Side-chain substitutions in an antibody Fv designed against PhzF

The target is the phenazine biosynthesis protein PhzF from Actinomycetes: MRRSLRFSQVDVFAPHAWMGNPVAVVHDADELDDVTLAALARWTNLSETTFLLRPTTEEADYRLRIFTPAGELPFAGHPTLGSAHAWLAAGGTVKGDSIVQECGIGLVPVKPACYSPQ

The starting binder is an antibody Fv: VH: QVQLVQSGAEVKKPGSSVKVSCKASGGTIRDYYVSWVRQAPGQGLEWMGWIIPFFDTRNYAQKFQGRVIITADESSNTAYMELNSLKSEDTAVYYCAKQDIWAYSGPGFLTYEPVIIWGQGTMVTVSS VL: DIVLTQTPLSLPVSLGDQASISCRSSQSIDESKPYNFLHWYLQKPGQSPKLLIYKISNRASGVPDRFSGSGSGTDFTLKISRVEAEDLGVYFCSQDLLYLSTTFGAGTKLELK

Here is the predicted structure of the unmutated complex.
């Protein structure tokens, strides 16, 4: 049996409008092991590649793992914005007033204004 | 060009609270990772916690959980550190420091020289 | 919980001497984790700490080439090839787990004999 990976590539502009940064977002990545996650991040060769996972707590809308070609980060600003955008575009339903991301630094609220382009 | 200016020295009694301010100029604090670090006289540096105002996300060192509150006010461009239930062991110089949250998540992250801007420090003396 | 042990705690020197400061971490620096960094700071009297060496061996902007850092695993060294008066102060190593926590060594005071 072969599995297809679903990717989104999102151009992210920080609140400082002059900084665009594409992020690769891999959807439904729960079945991928750490070796595969690292290999995909090296293969995209973008600054960051992220993996959307099921949350481990009811408080979160999704769990996010963030990889550079060199390894995993517990958090990064641009990948957070890009992943929230990709998750919504894929039909994600926000439980509360803001998206709640579960990641290596804990729960990170992502308000709607945080994922609007300049 | 960005500067952090902290509030002035304070003398406090045990059991009271202190709130140290850290005002940024030359840029907004909204886009920064603001940390608080203290240094007791003749001692080393001790990390207390941080805030990312853009995400309203905070984290505290385990030692200070329940006693420290770190906040930010974007309208005054100021971060704050409040330490409650003061003891004589809390006598220290308290520093704020900041880093740009976008520079760490952009191209060249792994080769990037960390740019850390420190405030001048605020002496807090706790004595009875 | 990471502990950084610096030796010596006090290092008396004459100007022009070589100086060597050691930092030992209770937890290995794993270079495959791009958020786990070992830095060195200099703090002069009455001043805030200033970044000197980042990521083990890289000199920060404006730092003279008489400063060098080295090491791996748990053992790290800062060297000054020829001490100048402006180098006097307290040197700290730090282990920075970016966005998680930071640990500092107790410091090494570089002072005149």
């Amino acid at each position: 049996m072969r599995r297809s990976l679903r990717f989104s590539q999102v151009d992210v502009f920080a609140p400082h409008a002059w900084m665009g940064n594409p992020v690769a977002v891999v959807h439904d990545a729960d079945e991928l092991d750490d070796v595969t996650l690292a290999a995909l991040a090296r293969w995209t060769n973008l600054s960051e590649t992220t993996f959307l996972l099921r949350p481990t707590t009811e408080e979160a809308d999704y769990r996010l793992r963030i990889f550079t070609p060199a390894g995993e980060l517990p958090f990064a600003g641009h990948p957070t914005l890009g992943s929230a955008h990709a998750w919504l575009a894929a039909g994600g339903t926000v439980k509360g007033d803001s998206i709640v991301q579960e990641c290596g630094i804990g729960l990170v609220p992502v308000k709607p204004a945080c994922y609007s382009p300049q | 060009q960005v500067q952090l200016v902290q509030s002035g020295a304070e003398v406090k009694k045990p059991g009271s609270s202190v709130k140290v301010s850290c005002k940024a100029s030359g840029g907004t604090i909204r886009d920064y990772y603001v940390s608080w670090v203290r240094q007791a006289p003749g001692q080393g540096l001790e990390w207390m916690g941080w805030i990312i105002p853009f995400f309203d996300t905070r984290n505290y060192a385990q030692k200070f959980q329940g006693r420290v509150i770190i906040t930010a006010d974007e309208s005054s461009n100021t971060a704050y550190m409040e330490l409650n239930s003061l003891k004589s062991e809390d006598t220290a110089v308290y520093y704020c420091a900041k880093q740009d949250i976008w520079a760490y998540s952009g191209p060249g992250f792994l080769t990037y020289e960390p740019v850390i801007i420190w405030g001048q420090g605020t002496m807090v003396t706790v004595s009875s | 919980d990471i502990v950084l042990t610096q030796t010596p705690l006090s290092l008396p020197v004459s100007l022009g001497d070589q100086a060597s400061i050691s930092c030992r971490s209770s937890q290995s620096i794993d270079e495959s984790k791009p958020y786990n960094f070992l830095h060195w700071y200099l703090q002069k009297p009455g001043q805030s700490p200033k970044l000197l060496i980042y990521k083990i061996s890289n000199r920060a902007s404006g730092v003279p080439d008489r400063f060098s850092g080295s090491g791996s695993g748990t053992d790290f060294t800062l060297k000054i090839s020829r001490v100048e008066a402006e180098d006097l102060g307290v040197y700290f190593c730090s282990q920075d787990l970016l966005y998680l926590s930071t640990t500092f060594g107790a410091g090494t005071k570089l002072e005149l004999k």

The site centres on target Phe75, a loop residue near a helix carrying Gly77, His78, Thr80 and Leu81. Heavy-chain Phe55 and Trp102 lie against this helix, while heavy-chain Ile52, heavy-chain Phe55 and light-chain Tyr99 meet target Phe75. Light-chain Pro34 and Tyr35 cover the target loop from Ala70 to Pro74, and heavy-chain Asp31 hydrogen-bonds to target His16. Numbering runs sequentially along each chain, with no antibody scheme applied. All structures and outcomes here are computed predictions, and binding has not been measured.

The first mutant pairs heavy-chain L110P in CDR-H3 with light-chain L100F in CDR-L3. The heavy-chain leucine only grazes target Ala70, and the light-chain leucine rests on target Pro74. The mutant ranks worse, so the starting Fv remains the working design. The proline makes no lasting contact, while the phenylalanine keeps target Pro74 and adds Ile105. However, heavy-chain Trp50 loses that same Ile105, and heavy-chain Trp102 loses target Pro15 and Leu81. These losses may outweigh the gains, which include a hydrogen bond from heavy-chain Tyr104 to target Glu48.

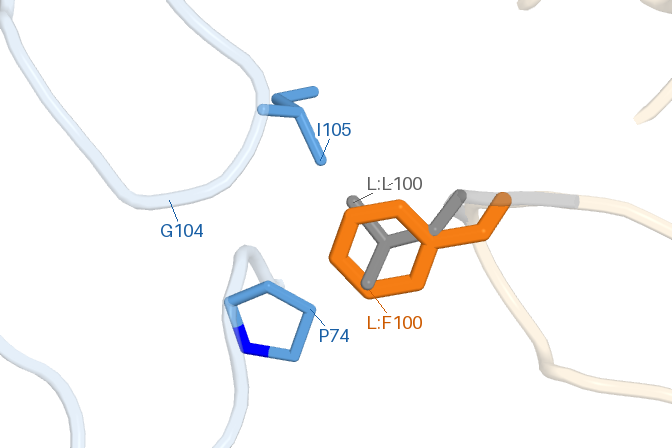
Light-chain L100F beside target Pro74, Gly104 and Ile105, with the old side chain gray, the new one orange and target residues blue. Throughout, dashed lines are the polar contacts of just the one model drawn; the text follows the consensus of the predictions, so the two can differ.

Next come heavy-chain G106P and L110I in CDR-H3. The glycine brushes target Asn21, Ser47 and Glu48, and the leucine brushes target Ala70. The modelled interaction gets weaker. The proline packs against target Glu48, but the isoleucine finds no steady partner and light-chain Pro34 loses target Ala70. Proline restricts the backbone, so it may deny the loop a shape that glycine allows.

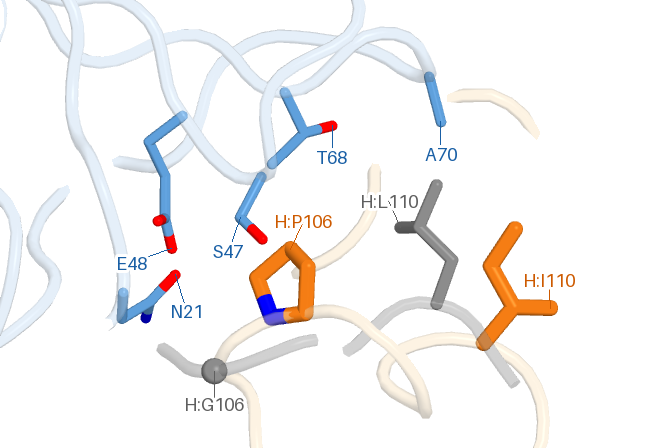
Heavy-chain G106P and L110I with target Asn21, Ser47, Glu48, Thr68 and Ala70.

Heavy-chain Y33E changes a CDR-H1 residue with no stable target contact, and heavy-chain I52L changes a CDR-H2 residue lying on target Phe75. This pair ranks better, and both substitutions enter the working design. The leucine keeps a hydrophobic contact with Phe75, and the glutamate stays off the target. Elsewhere, heavy-chain Trp50 loses target Ile105, and heavy-chain Arg30 comes near the like-charged target Lys111. The contacts do not explain the gain, and neither substitution can be credited alone.

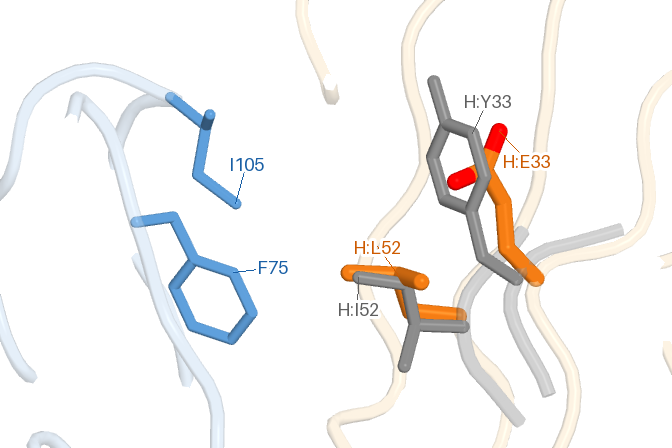
Heavy-chain I52L and Y33E with target Phe75 and Ile105.

Heavy-chain F55M, T57L and P107R are tried together. The phenylalanine, in CDR-H2, spans target Phe75, Gly77, Thr80, Leu81 and Val108; the threonine skims the target around Val108, and the proline skims target Asn21 and Ser47. The result ranks far worse. The pose shifts, and the methionine retains only target Phe75. The leucine reaches target Phe75 and Val108, the arginine hydrogen-bonds to target Asn45, and heavy-chain Asp56 forms a salt bridge with target Lys111. Apparently these do not replace a broad ring seated against the helix.

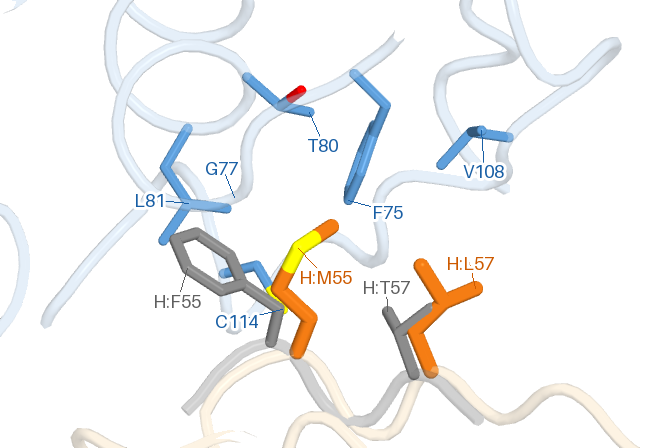
Heavy-chain F55M and T57L near target Phe75, Gly77, Thr80, Leu81 and Val108, with the old binder laid onto the new pose.

Another mutant carries heavy-chain D56L, S105H and G106H. The aspartate lightly touches target Pro109, the serine packs against and hydrogen-bonds to target His78, and the glycine backbone bonds to target Glu48. Here the modelled interaction weakens. The leucine meets target Lys111. Heavy-chain His105 still lies on target His78 and makes backbone hydrogen bonds to target Asn21 and Ser47, while heavy-chain His106 only grazes that serine. The earlier hydrogen bonds are gone, suggesting that small residues fit this polar patch better.

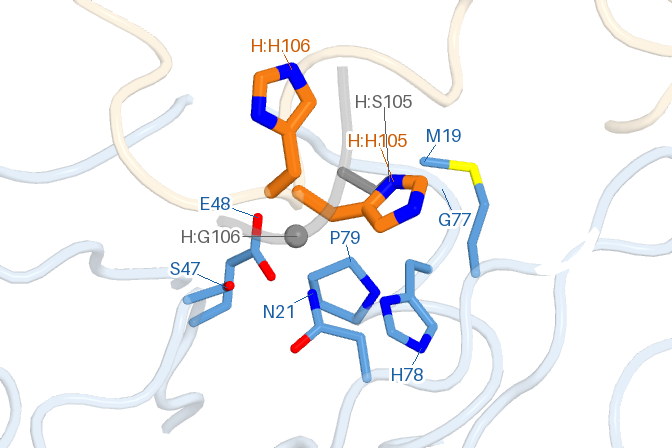
Heavy-chain S105H and G106H with target Asn21, Ser47, Glu48 and His78.

Heavy-chain L52E, F55L and D56I all fall in CDR-H2. The old leucine and phenylalanine share target Phe75, the phenylalanine also covers the helix, and the aspartate just reaches target Pro109. This mutant ranks far worse, and the Fv cannot be placed reliably on the target. A charge beside Phe75 and a smaller side chain over the helix are both plausible causes.

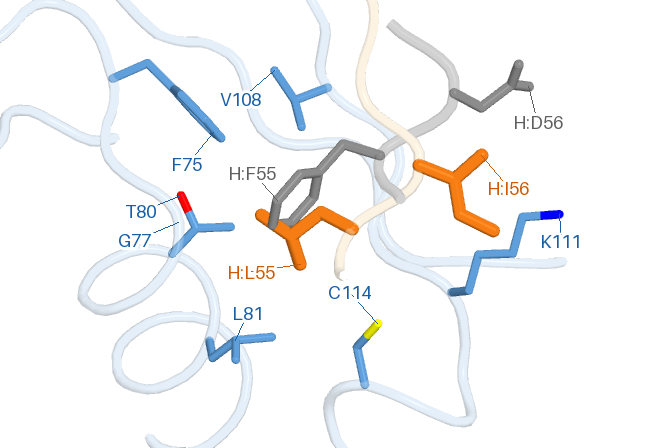
Heavy-chain F55L and D56I with target Phe75, Gly77, Thr80, Leu81, Val108 and Lys111.

Heavy-chain F55M returns, now with heavy-chain R30G and light-chain S32T. The phenylalanine covers the helix, the arginine sits near target Lys111, and the serine grazes target Ala70 and Gly71. The modelled interaction becomes much weaker. The glycine brushes target His16 and the threonine target Ala70. This time methionine keeps the ring's partners except target Val108, but heavy-chain Trp102 loses target Gly77 and Leu81, and heavy-chain Phe54 loses target Cys114. Both methionine mutants disturb these aromatic residues, so the ring may help seat them.

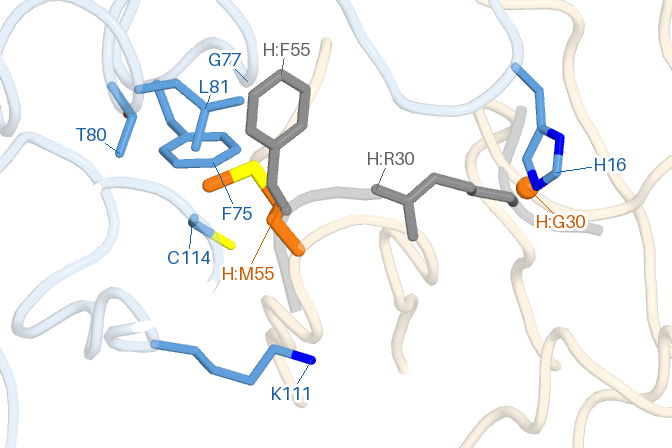
Heavy-chain F55M and R30G near target His16, Phe75, Leu81 and Lys111, with the old binder laid onto the new pose.

Heavy-chain D100Q in CDR-H3 and light-chain E31H in CDR-L1 replace acidic residues that have no lasting hold on the target. The pair ranks worse. Neither new residue engages the target, but heavy-chain Ser105 gives up packing and a hydrogen bond at target His78 while gaining a bond to target Glu48. The effect may be indirect, through loop shape or overall charge.

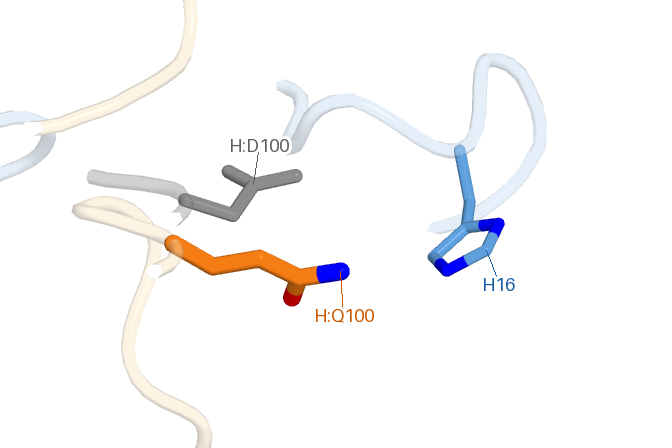
Heavy-chain D100Q with target His16.

Heavy-chain D56G is combined with light-chain Y35L. The aspartate lies at the edge of target Pro109, and the CDR-L1 tyrosine rests on target Leu73 and Pro74. A weaker modelled interaction follows. The glycine has no stable contact. The leucine touches target Ala70, Gly71 and Leu73 and forms a backbone-to-backbone hydrogen bond with target Glu72, but leaves Pro74. Aromatic rings stack well on proline, and that may matter more than the added contacts.

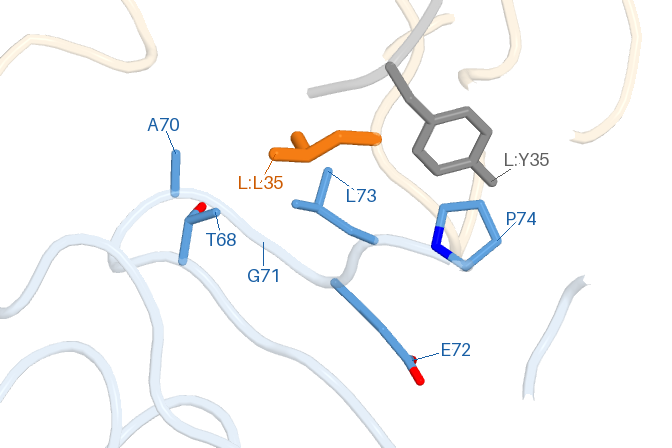
Light-chain Y35L with target Thr68 and Ala70 through Pro74.

Heavy-chain D31P comes with light-chain Y35F. In the working design the aspartate only brushes target Pro15, while the tyrosine lies on target Leu73 and Pro74. The mutant ranks far worse. The proline packs against target His16, but the phenylalanine merely skims target Glu72 and Leu73, and heavy-chain Ser105 loses part of its contact with target His78. The tyrosine hydroxyl may help position its ring, although a stiffened CDR-H1 could also be responsible.

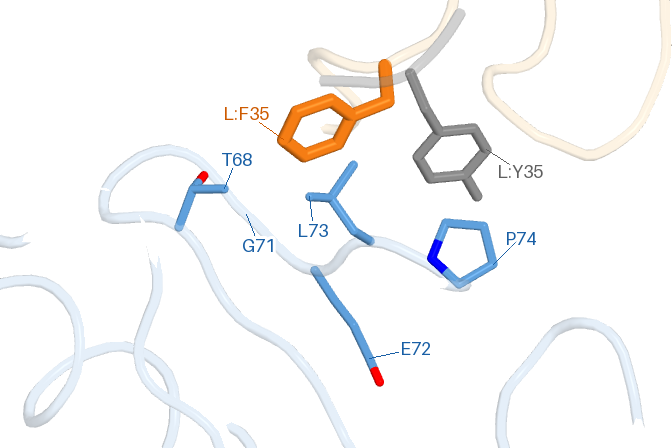
Light-chain Y35F with target Thr68 and Gly71 through Pro74.

Heavy-chain F109A, light-chain Y99F and light-chain L100R alter residues that touch, respectively, target Leu73, target Phe75, and target Pro74 with Ile105. The modelled interaction gets weaker. The alanine falls short of the target, the new phenylalanine keeps Phe75, and the arginine keeps Pro74 but not Ile105. Reduced hydrophobic cover is a likely reason.

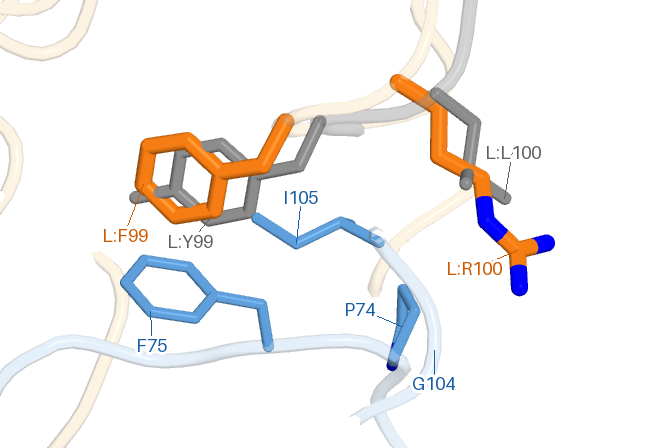
Light-chain L100R and Y99F with target Pro74, Phe75, Gly104 and Ile105.

In the next mutant, heavy-chain G106S joins light-chain P34G and Y99G. The old glycine bonds through its backbone to target Glu48, the proline lies on target Gly71 and Leu73, and the tyrosine on target Phe75. It ranks far worse. None of the replacements holds a steady contact. The new glycines remove packing surface and probably loosen the light-chain loops as well.

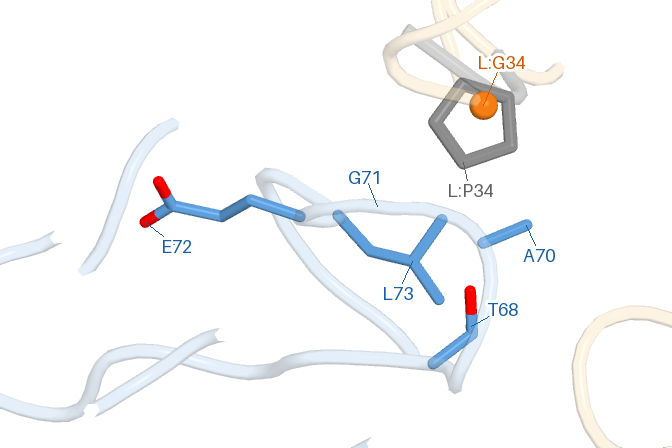
Light-chain P34G with target Thr68 and Ala70 through Leu73.

Heavy-chain L52Q and light-chain Y35F replace the leucine on target Phe75 and the tyrosine on target Leu73 and Pro74. The modelled interaction is far weaker, with no dependable pose from which to read contacts. A polar amide may suit Phe75 poorly, but Y35F has already appeared in a large loss, so the cause cannot be assigned.

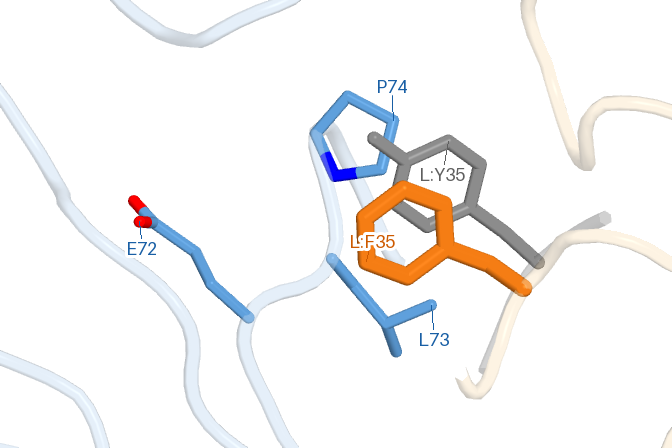
Light-chain Y35F with target Glu72, Leu73 and Pro74.

Heavy-chain D31T, D56P and G106P touch each heavy-chain CDR. The aspartates graze target Pro15 and Pro109 respectively, and the glycine backbone bonds to target Glu48. This combination ranks far worse and yields no trustworthy pose. Proline lacks a backbone NH and limits bending, so the prolines may distort CDR-H2 and CDR-H3.

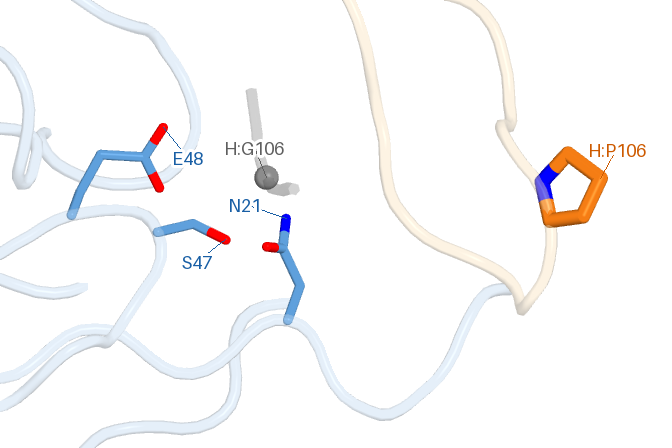
Heavy-chain G106P near target Asn21, Ser47 and Glu48, with the mutant laid onto the earlier design's pose.

Heavy-chain L52R and P107V replace the leucine against target Phe75 and a proline that skims target Asn21 and Ser47. The modelled interaction weakens greatly, and the placement of the Fv is again uncertain. Like the glutamate and glutamine tried there, arginine brings a polar group to a hydrophobic contact, which is a likely common cause.

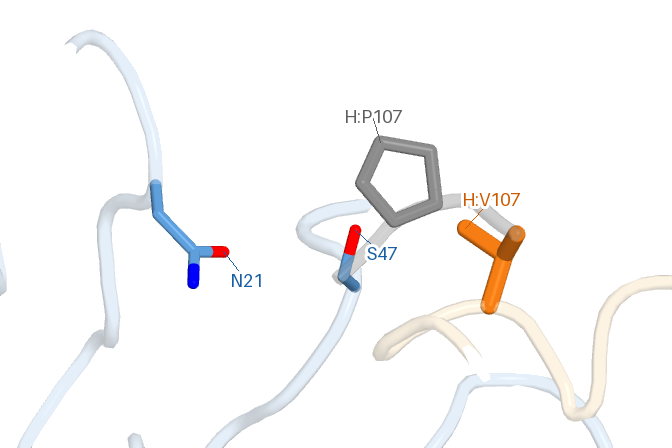
Heavy-chain P107V near target Asn21 and Ser47, with the mutant laid onto the earlier design's pose.

Heavy-chain Y32D, G108D and Y112E put acidic side chains at CDR-H1 and CDR-H3 positions with no stable target contact. The mutant ranks better and becomes the working design. The new residues also stay clear of the target. Heavy-chain Arg30 is no longer close to target Lys111, but this happens in many poorer mutants too, so the contacts leave the gain unexplained. Overall charge or loop shape may contribute.

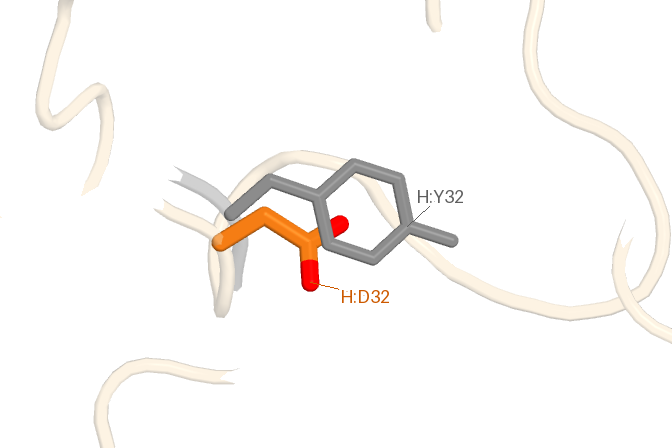
Heavy-chain Y32D, with no target residue close enough to be drawn.

The best design overall carries heavy-chain Y32D, Y33E, I52L, G108D and Y112E, with the light chain unchanged. It ranks far better than the start, and its interface is predicted with confidence. Its sequence is: VH: QVQLVQSGAEVKKPGSSVKVSCKASGGTIRDDEVSWVRQAPGQGLEWMGWILPFFDTRNYAQKFQGRVIITADESSNTAYMELNSLKSEDTAVYYCAKQDIWAYSGPDFLTEEPVIIWGQGTMVTVSS VL: DIVLTQTPLSLPVSLGDQASISCRSSQSIDESKPYNFLHWYLQKPGQSPKLLIYKISNRASGVPDRFSGSGSGTDFTLKISRVEAEDLGVYFCSQDLLYLSTTFGAGTKLELK

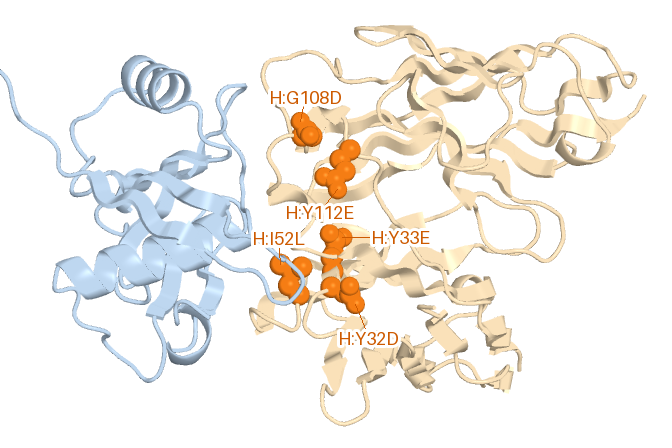
The whole final complex, with the target pale blue, the binder pale orange and side chains that differ from the start as orange spheres.

The predictions favor hydrophobic cover over target Phe75 and the adjoining helix. That means phenylalanine at heavy-chain 55 and an aliphatic residue such as leucine at heavy-chain 52, supported by heavy-chain Phe54 and Trp102, which no mutant tests. Along the target loop from Ala70 to Phe75, they favor light-chain Pro34, Tyr35 and Leu100 and an aromatic ring at light-chain 99, with heavy-chain Phe109 nearby on target Thr68. At the polar edges, they favor small residues at heavy-chain 105 and 106, near target Asn21 and His78, and heavy-chain Asp31 against target His16.

Both improvements add acidic heavy-chain residues outside the direct contacts, and every mutant that removes an acidic residue ranks worse. Because substitutions always come in groups, these patterns are inferences. On that footing, the predictions argue against polar or charged residues at heavy-chain 52, loss of the ring at heavy-chain 55, replacement of heavy-chain Gly106 or light-chain Tyr35, and trimming the light-chain contact residues down to glycine.